# Side-chain changes at the interface of a minibinder and a Legionellaceae response regulator

The starting design was a 73-residue minibinder that laid two helices against a mostly helical surface of its target, a two-component response regulator from Legionellaceae.

Target sequence: MMDLAADKVDILYLEDDEVDIQSVERVFHKISSLIKIEIAKSGNQALDMLYGRNKENKIHPKLILLDINIPKMNGIEFLKELRDDSSFTDIEVFVLTAAYTSKDKLAFESLNIRGHLIKPLDYGEAIKLFWILQSM

Starting design: SNLEEELRKLLEVMQMLTSPKARMMRRIEARGGGGEPTERERRMLEIMSSLMSIAKEEFEEVREEMERRRRRQ

Structure prediction before any mutation:
């Protein structure tokens, strides 16, 4: 039996703004038409996708792009849940947000993020992320 | 400016890709007996070349936009 979701997802992007979603998808698809991006519009939806709960297909992305201002479960809460489960230790996390304050930096540094990026995602950043994906 | 930062990032990417590509090619050549890349090596070389091409194209686009803005001032 094939697990299509777990084997085929490169990026899980946590973002609820459709303009920002389309911006990220556009930049990555210029780099590779084959890159698989899944969207979660809340931290709870993202966890449901990671665990295969509430009718979500189970996925295991290589990389998570995380907007810290997502509804219901904020980015810090989501990341704490992710890091509490050893089955997700191989998933790299980048924060992608409109603003990254010193308070955000302190909060996220202890949660093992790979880095942070400021919106909008440009091609230099996207190529670097894509290269990291290929090295995983 | 924002455009200057974009150029810097694109240059970093081009520099980032140069050394791994050269090292992989030297390793393949040193293997002797024909020096053929493996399928994985071939795929990685194609990816690096594609990313380099995209980075160079975008670099030139940003440079041209910066020149257009300077001419208008």
């Amino acid at each position: 039996m094939m697990d299509l979701a777990a084997d085929k997802v490169d990026i899980l992007y946590l973002e609820d703004d459709e303009v920002d979603i389309q911006s990220v998808e556009r930049v990555f698809h210029k780099i590779s038409s084959l890159i698989k991006i899944e969207i979660a519009k809340s931290g709870n939806q993202a966890l449901d996708m990671l665990y295969g709960r509430n009718k979500e297909n189970k996925i295991h992305p290589k990389l998570i792009l995380l907007d810290i201002n997502i509804p219901k479960m904020n980015g810090i809460e989501f990341l704490k849940e992710l890091r509490d489960d050893s089955s997700f230790t191989d998933i790299e996390v980048f924060v992608l947000t409109a603003a990254y304050t010193s308070k955000d930096k302190l909060a996220f540094e202890s949660l093992n993020i790979r880095g942070h990026l400021i919106k909008p995602l440009d091609y230099g950043e996207a190529i670097k992320l894509f290269w990291i994906l290929q090295s995983m | 400016s924002n455009l200057e930062e974009e150029l810097r990032k694109l240059l970093e990417v081009m520099q980032m890709l140069t050394s791994p590509k050269a090292r992989m090619m030297r390793r393949i050549e040193a293997r002797g007996g024909g020096g053929e890349p493996t399928e994985r090596e071939r795929r990685m070389l194609e990816i690096m070349s594609s990313l380099m091409s995209i980075a160079k194209e975008e670099f030139e686009e940003v440079r041209e936009e910066m020149e257009r803005r300077r001419r208008r001032q």

The binder's first helix ran along target residues D122 to W131. Its K9 formed salt bridges with target D122 and E125, and its E12 with target K128, while L10, V13, M16 and L17 supplied nonpolar contacts. The second helix brought M44, M48 and L51 against target W131 and continued to target I31 and K30, which met binder I54 and E58, respectively.

All structures and binding effects described here were predicted computationally, not measured in experiments. Each trial made one or more swaps in the best binder so far, termed the reference, and was compared with it.

## Trial 1

With E12D + M16E + L51F, predicted affinity fell sharply. The variant could not be placed reliably on the target, so only the old contacts offered clues. The shorter aspartate may have missed target K128, glutamate put a charge where methionine had lain against target W131, and phenylalanine may have crowded the space between target I127, F130 and W131.

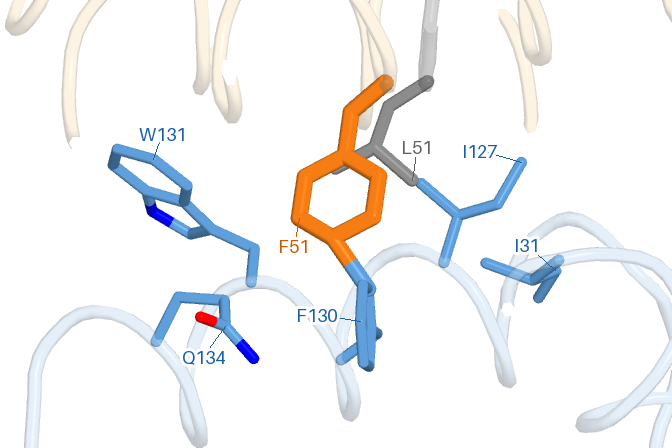
Binder swap L51F beside target I127, F130 and W131, with the old side chain in gray, the new one in orange and target residues in blue. Only one of the repeated predictions is pictured each time, with dashes for its possible hydrogen bonds; only those that persist from model to model count as bonds in the text.

## Trial 2

K9Y + M48L + I54D was predicted to be strongly deleterious, and no dependable binding mode emerged. Tyrosine removed the charge that had paired with target D122 and E125, and leucine reshaped a contact with target W131. Aspartate next to the nonpolar target I31 was a plausible liability, although its effect was not isolated.

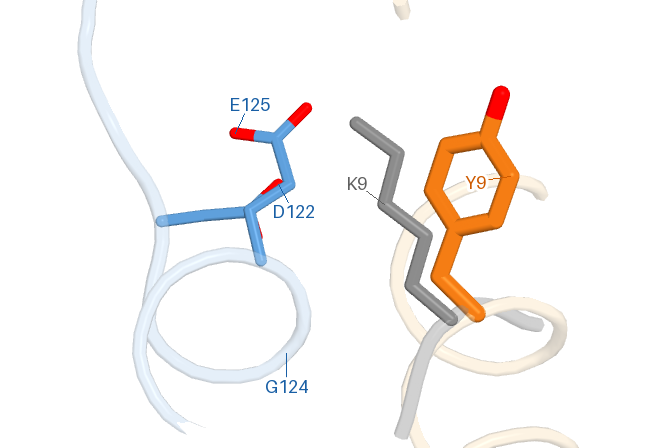
K9Y near target D122, G124 and E125, with the variant superimposed on the reference pose.

## Trial 3

The modelled interaction became much weaker after M44L + I54L + E58I, leaving the binder's placement uncertain. Isoleucine could not keep the salt bridge from binder E58 to target K30. The two leucines preserved nonpolar character but may have fitted differently against target W131 and I31.

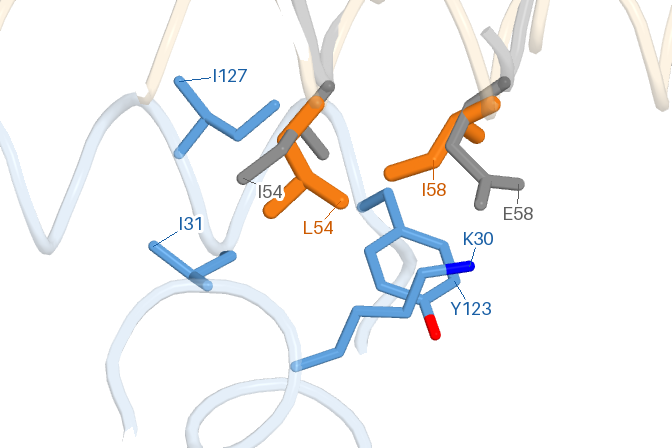
I54L + E58I overlaid on the reference pose, with target K30, I31, Y123 and I127.

## Trial 4

L10H + E12Q lowered predicted affinity greatly and gave no trustworthy complex. Binder L10 had rested on target Y123 and G124, a surface that probably suited leucine better than a polar ring. Glutamine kept the length of binder E12 but lacked the charge that attracted target K128.

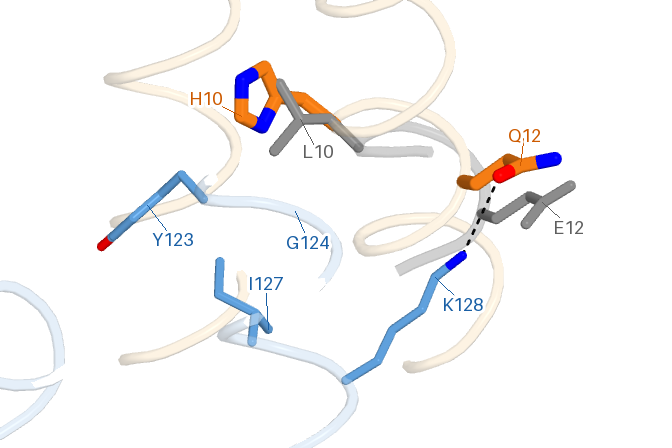
L10H + E12Q beside target Y123, G124, I127 and K128.

## Trial 5

For V13I + L51F, the prediction was a large loss of affinity, with no settled orientation on the target. Both swaps enlarged side chains that had touched target I127. Binder V13 also faced target G124, where the absence of a side chain lets helices approach closely, so crowding was a reasonable explanation.

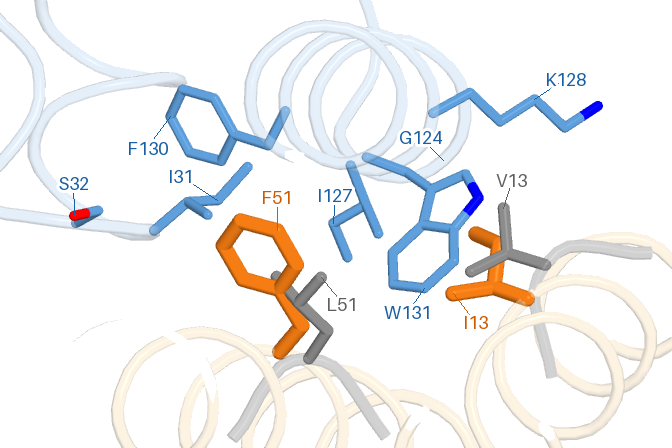
V13I + L51F among target G124, I127, F130 and W131.

## Trial 6

A22P + R40H + M44L weakened the modelled interaction. Binder L44 still met target W131, binder I47 gained a contact with that ring, and positions 22 and 40 had no consistent target partner before or after. The contacts did not explain the loss, though proline may have disturbed the first helix.

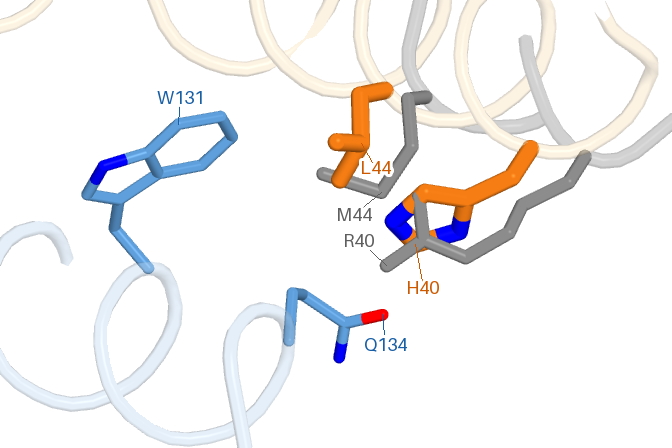
R40H + M44L shown with target W131 and Q134.

## Trial 7

Predicted affinity dropped steeply with M16N + I47V + E57L, and the complex was poorly defined. Asparagine probably could not cover target K128 and W131 as methionine had, while valine shortened the side chain facing target Q134. Binder E57 had only grazed target K30.

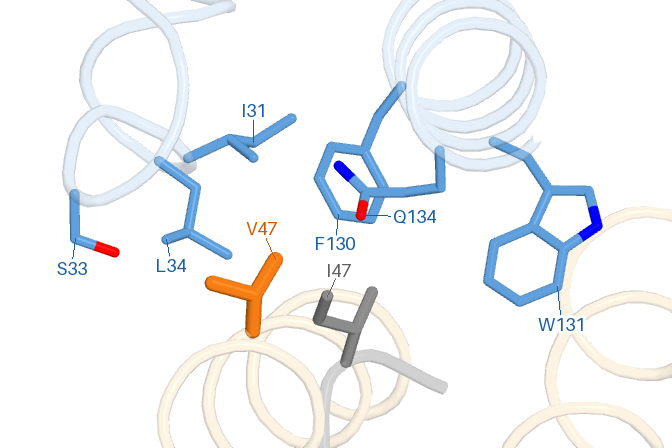
I47V near target F130, W131 and Q134.

## Trial 8

K9L + V13L made the modelled interaction far weaker, and no reliable arrangement was found. The salt bridges from binder K9 to target D122 and E125 were no longer possible. As in trial 5, extra bulk at binder position 13 may have held the helix away from target G124.

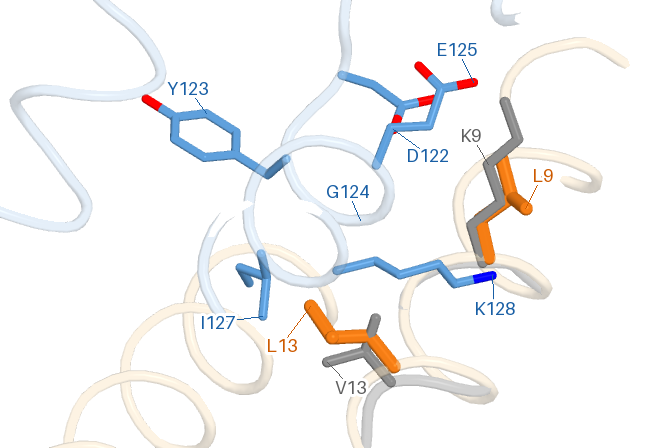
K9L + V13L superimposed on the reference pose, beside target D122, G124, E125 and I127.

## Trial 9

The pair I54W + E58L was predicted to be highly deleterious and left the binding geometry unresolved. Tryptophan may have been too large for the site beside target I31, and leucine removed the charge that had paired with target K30.

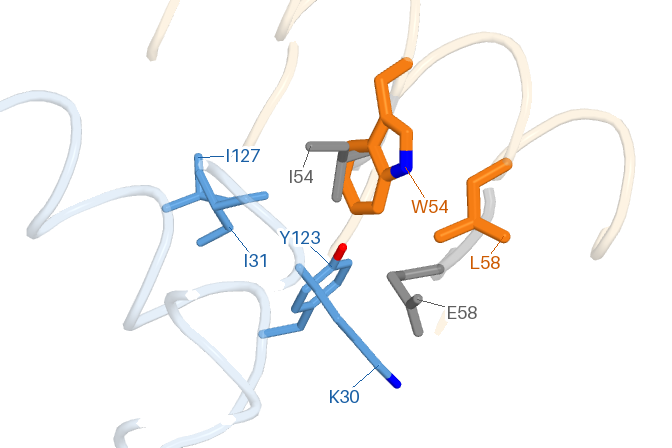
I54W + E58L with target K30, I31, Y123 and I127.

## Trial 10

Predicted affinity rose with K9S + S19A + I54F, and this variant became the reference. Binder S9 traded the lysine's salt bridges for a hydrogen bond to target D122 and lay against target G124 and E125. Where isoleucine had met only target I31, F54 also reached target K30, Y123 and I127. Binder position 19 still had no lasting contact.

Elsewhere, binder I47 gained target W131, binder E58 lost its salt bridge, and binder E12 came near the like-charged target E125. The broad aromatic contact and the close-fitting serine may have outweighed the electrostatic costs, but neither was tested alone.

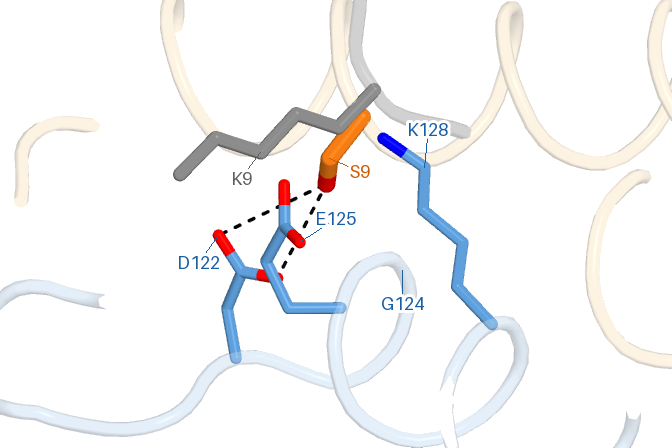
K9S beside target D122, G124, E125 and K128.

## Trial 11

E5M + E12K caused a large fall in predicted affinity. Neither new side chain engaged the target consistently, and binder S9 exchanged its packing against target G124 and E125 for a hydrogen bond to the E125 backbone. Because binder E5 had merely brushed target D122, the likelier cause was the charge reversal that abolished the salt bridge to target K128.

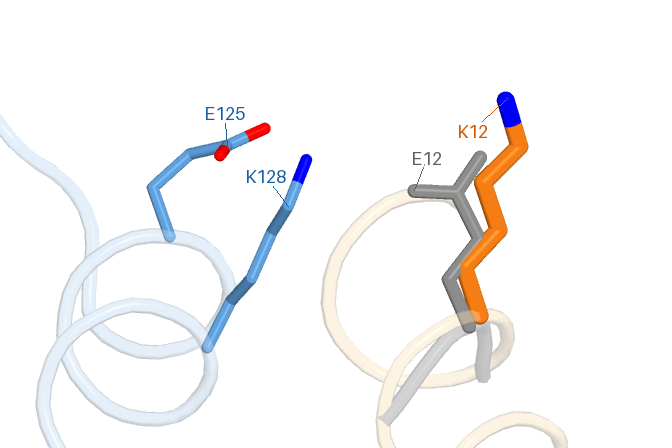
E12K with target E125 and K128.

## Trial 12

A much weaker modelled interaction followed M16E + M48T + L51R, with no credible placement of the binder. All three original side chains had touched target W131. Burying glutamate and arginine in this largely nonpolar patch would probably have carried a heavy cost in lost hydration.

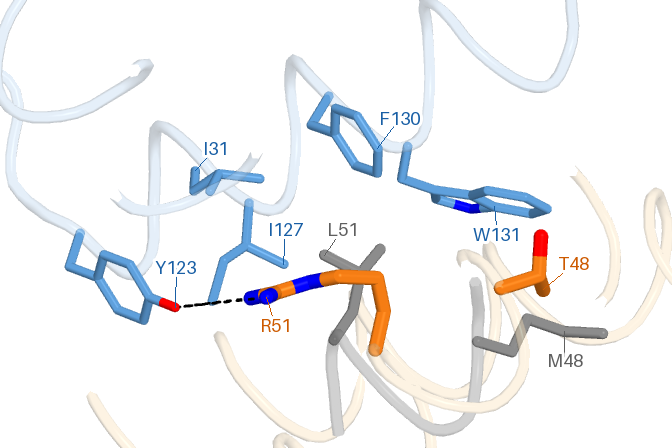
M48T + L51R near target I127, F130 and W131.

## Trial 13

On its own, M44L was predicted to be neutral, and the reference kept its methionine. Leucine retained the contact with target W131 but not that with target Q134, which therefore seemed dispensable at this position. The result suggested that the accompanying swaps had driven the losses in trials 3 and 6, although those used an earlier reference.

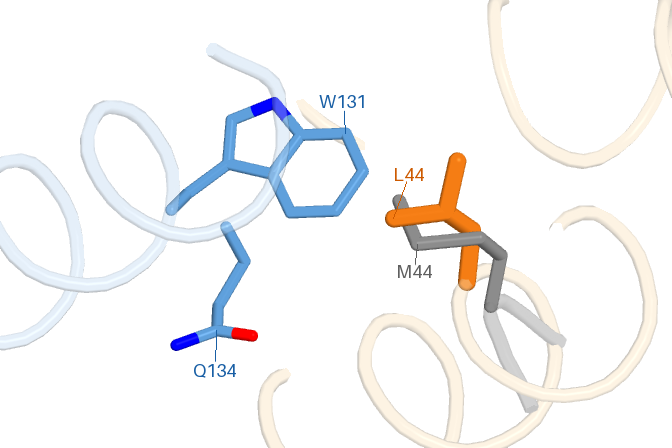
M44L beside target W131 and Q134.

## Trial 14

With E5I + E12W + I47V, predicted affinity fell far below that of the reference. Binder I5 stayed peripheral, V47 kept its partners, and W12 leaned on target K128 without a salt bridge. Binder E6 and S9 lost packing around target D122 to E125, while binder E58 regained its bridge to target K30. This pattern pointed to a loosened first helix.

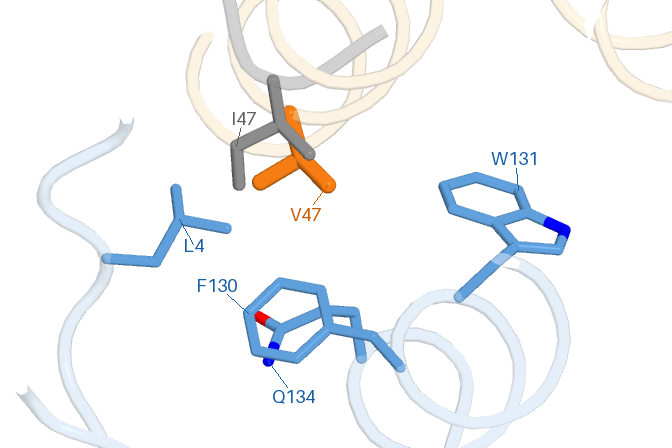
I47V shown with target L4, F130, W131 and Q134.

## Trial 15

E12A + L17W greatly weakened the modelled interaction. Binder W17 reached target I127 as well as W131, binder M44 met target S135, and binder E58 paired again with target K30. These additions apparently could not offset the loss of the salt bridge to target K128 and of the fit of binder S9 against target G124 and E125.

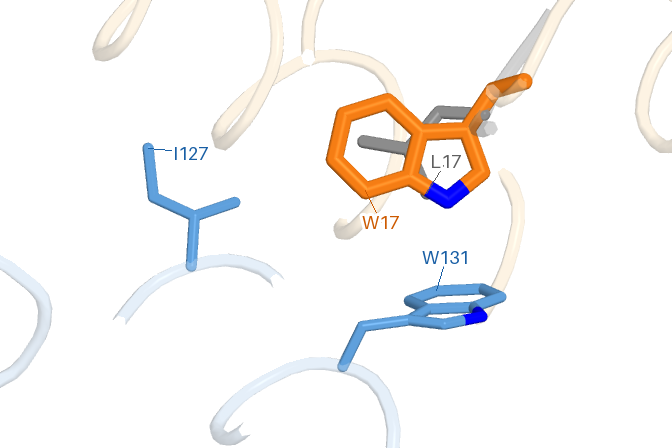
L17W next to target I127 and W131.

## Trial 16

E6Q + V13A was predicted to be beneficial, and both swaps were carried forward. Glutamine kept the contact with target D122 while removing a negative charge beside it. Alanine still touched target G124 and I127, though no longer K128, and binder P20 now reached target W131. Reduced repulsion, closer seating of the helix, or both could have accounted for the gain.

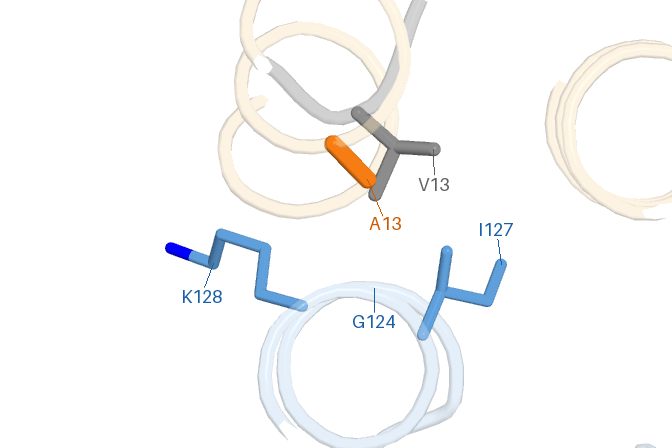
V13A opposite target G124, I127 and K128.

## Trial 17

The single swap M48N strengthened the modelled interaction and entered the reference. Both side chains lay against target W131, so the contacts did not reveal why. A compact amide may simply have fitted beside the indole ring better than a long, flexible methionine.

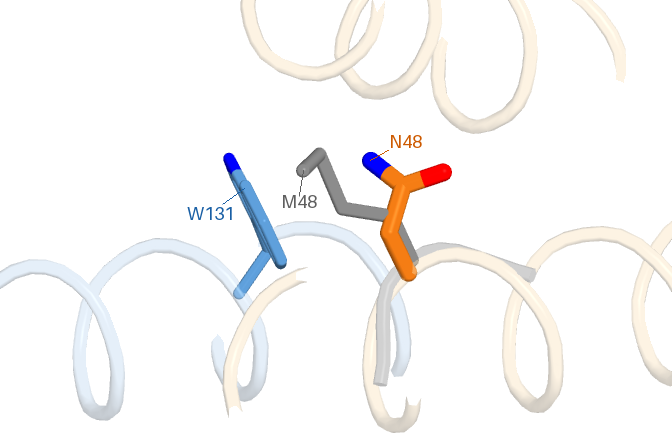
M48N beside target W131.

## Trial 18

E12W + I47V + E58D brought a steep decline in predicted affinity, and the variant had no well-defined position on the target. Tryptophan again removed the charge partner of target K128. The shorter valine and aspartate may also have drawn back from target F130, W131 and Q134 and from target Y123, respectively.

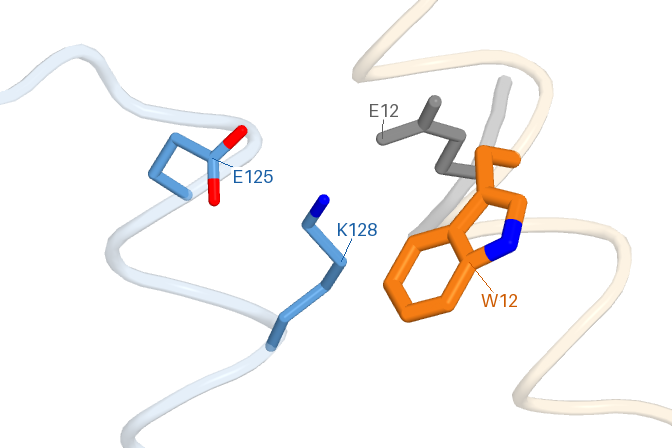
E12W near target E125 and K128, with the variant overlaid on the reference pose.

## Trial 19

L10F + E12W + A13S was predicted to be severely deleterious, with no convincing complex. Besides forfeiting the salt bridge to target K128, it placed a larger ring and a hydroxyl group at positions facing target G124, either of which may have spoiled the close fit.

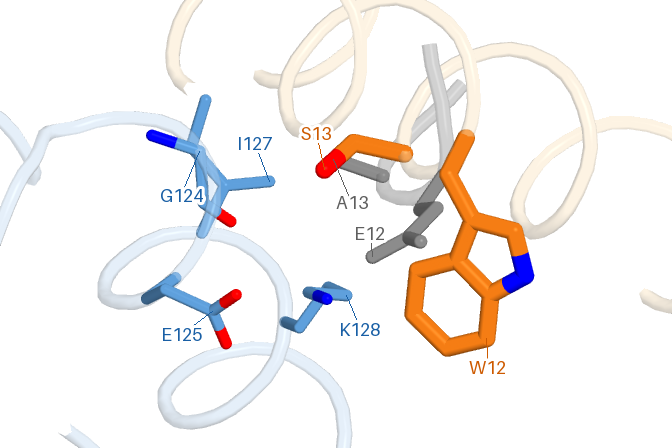
E12W + A13S superimposed on the reference pose, with target G124, E125, I127 and K128.

## The final design and the preferences of the target

The best design was the reference established in trial 17. It carried E6Q + K9S + V13A + S19A + M48N + I54F, its interface was modelled with confidence, and its predicted binding was far better than that of the starting design.

Final design: SNLEEQLRSLLEAMQMLTAPKARMMRRIEARGGGGEPTERERRMLEINSSLMSFAKEEFEEVREEMERRRRRQ

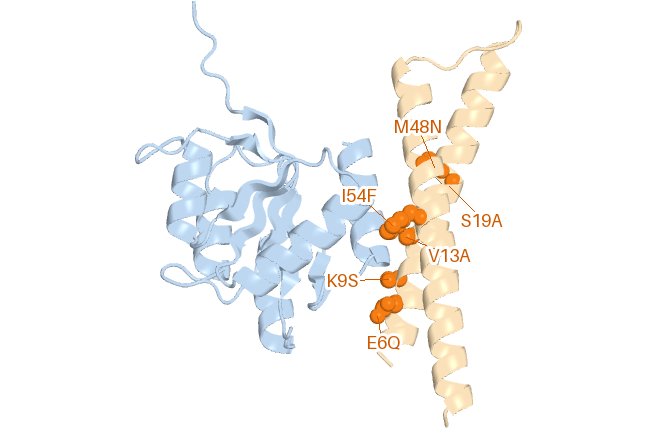
The whole final complex, with the target in pale blue, the binder in pale orange and side chains that differ from the start as orange spheres.

Along the binder's first helix, the predictions favored small residues facing target G124, namely serine at 9, which hydrogen-bonded to target D122, and alanine at 13. These were accompanied by neutral glutamine at 6 and leucine at 10. Glutamate at 12, paired with target K128, appeared especially important: every variant that replaced it fared far worse, although each also carried other swaps.

Around target W131, the predictions favored a mostly nonpolar enclosure built from binder M16, L17, P20, M44, I47 and L51. Leucine was tolerated at 44, and asparagine at 48 was the only gain traced to a single swap. Farther along the second helix, phenylalanine at 54 spanned target K30, I31, Y123 and I127, while binder E58 rested on target Y123 without apparently needing its original salt bridge.

The changes to avoid, as inferred from combined swaps, were loss of glutamate at binder position 12, added bulk at 13, replacement of leucine at 10 or 51 by rings or of 51 by a charged residue, polar residues at 16, and valine at 47. Larger side chains were no general route to higher predicted affinity, since every variant that introduced tryptophan fell well behind its reference.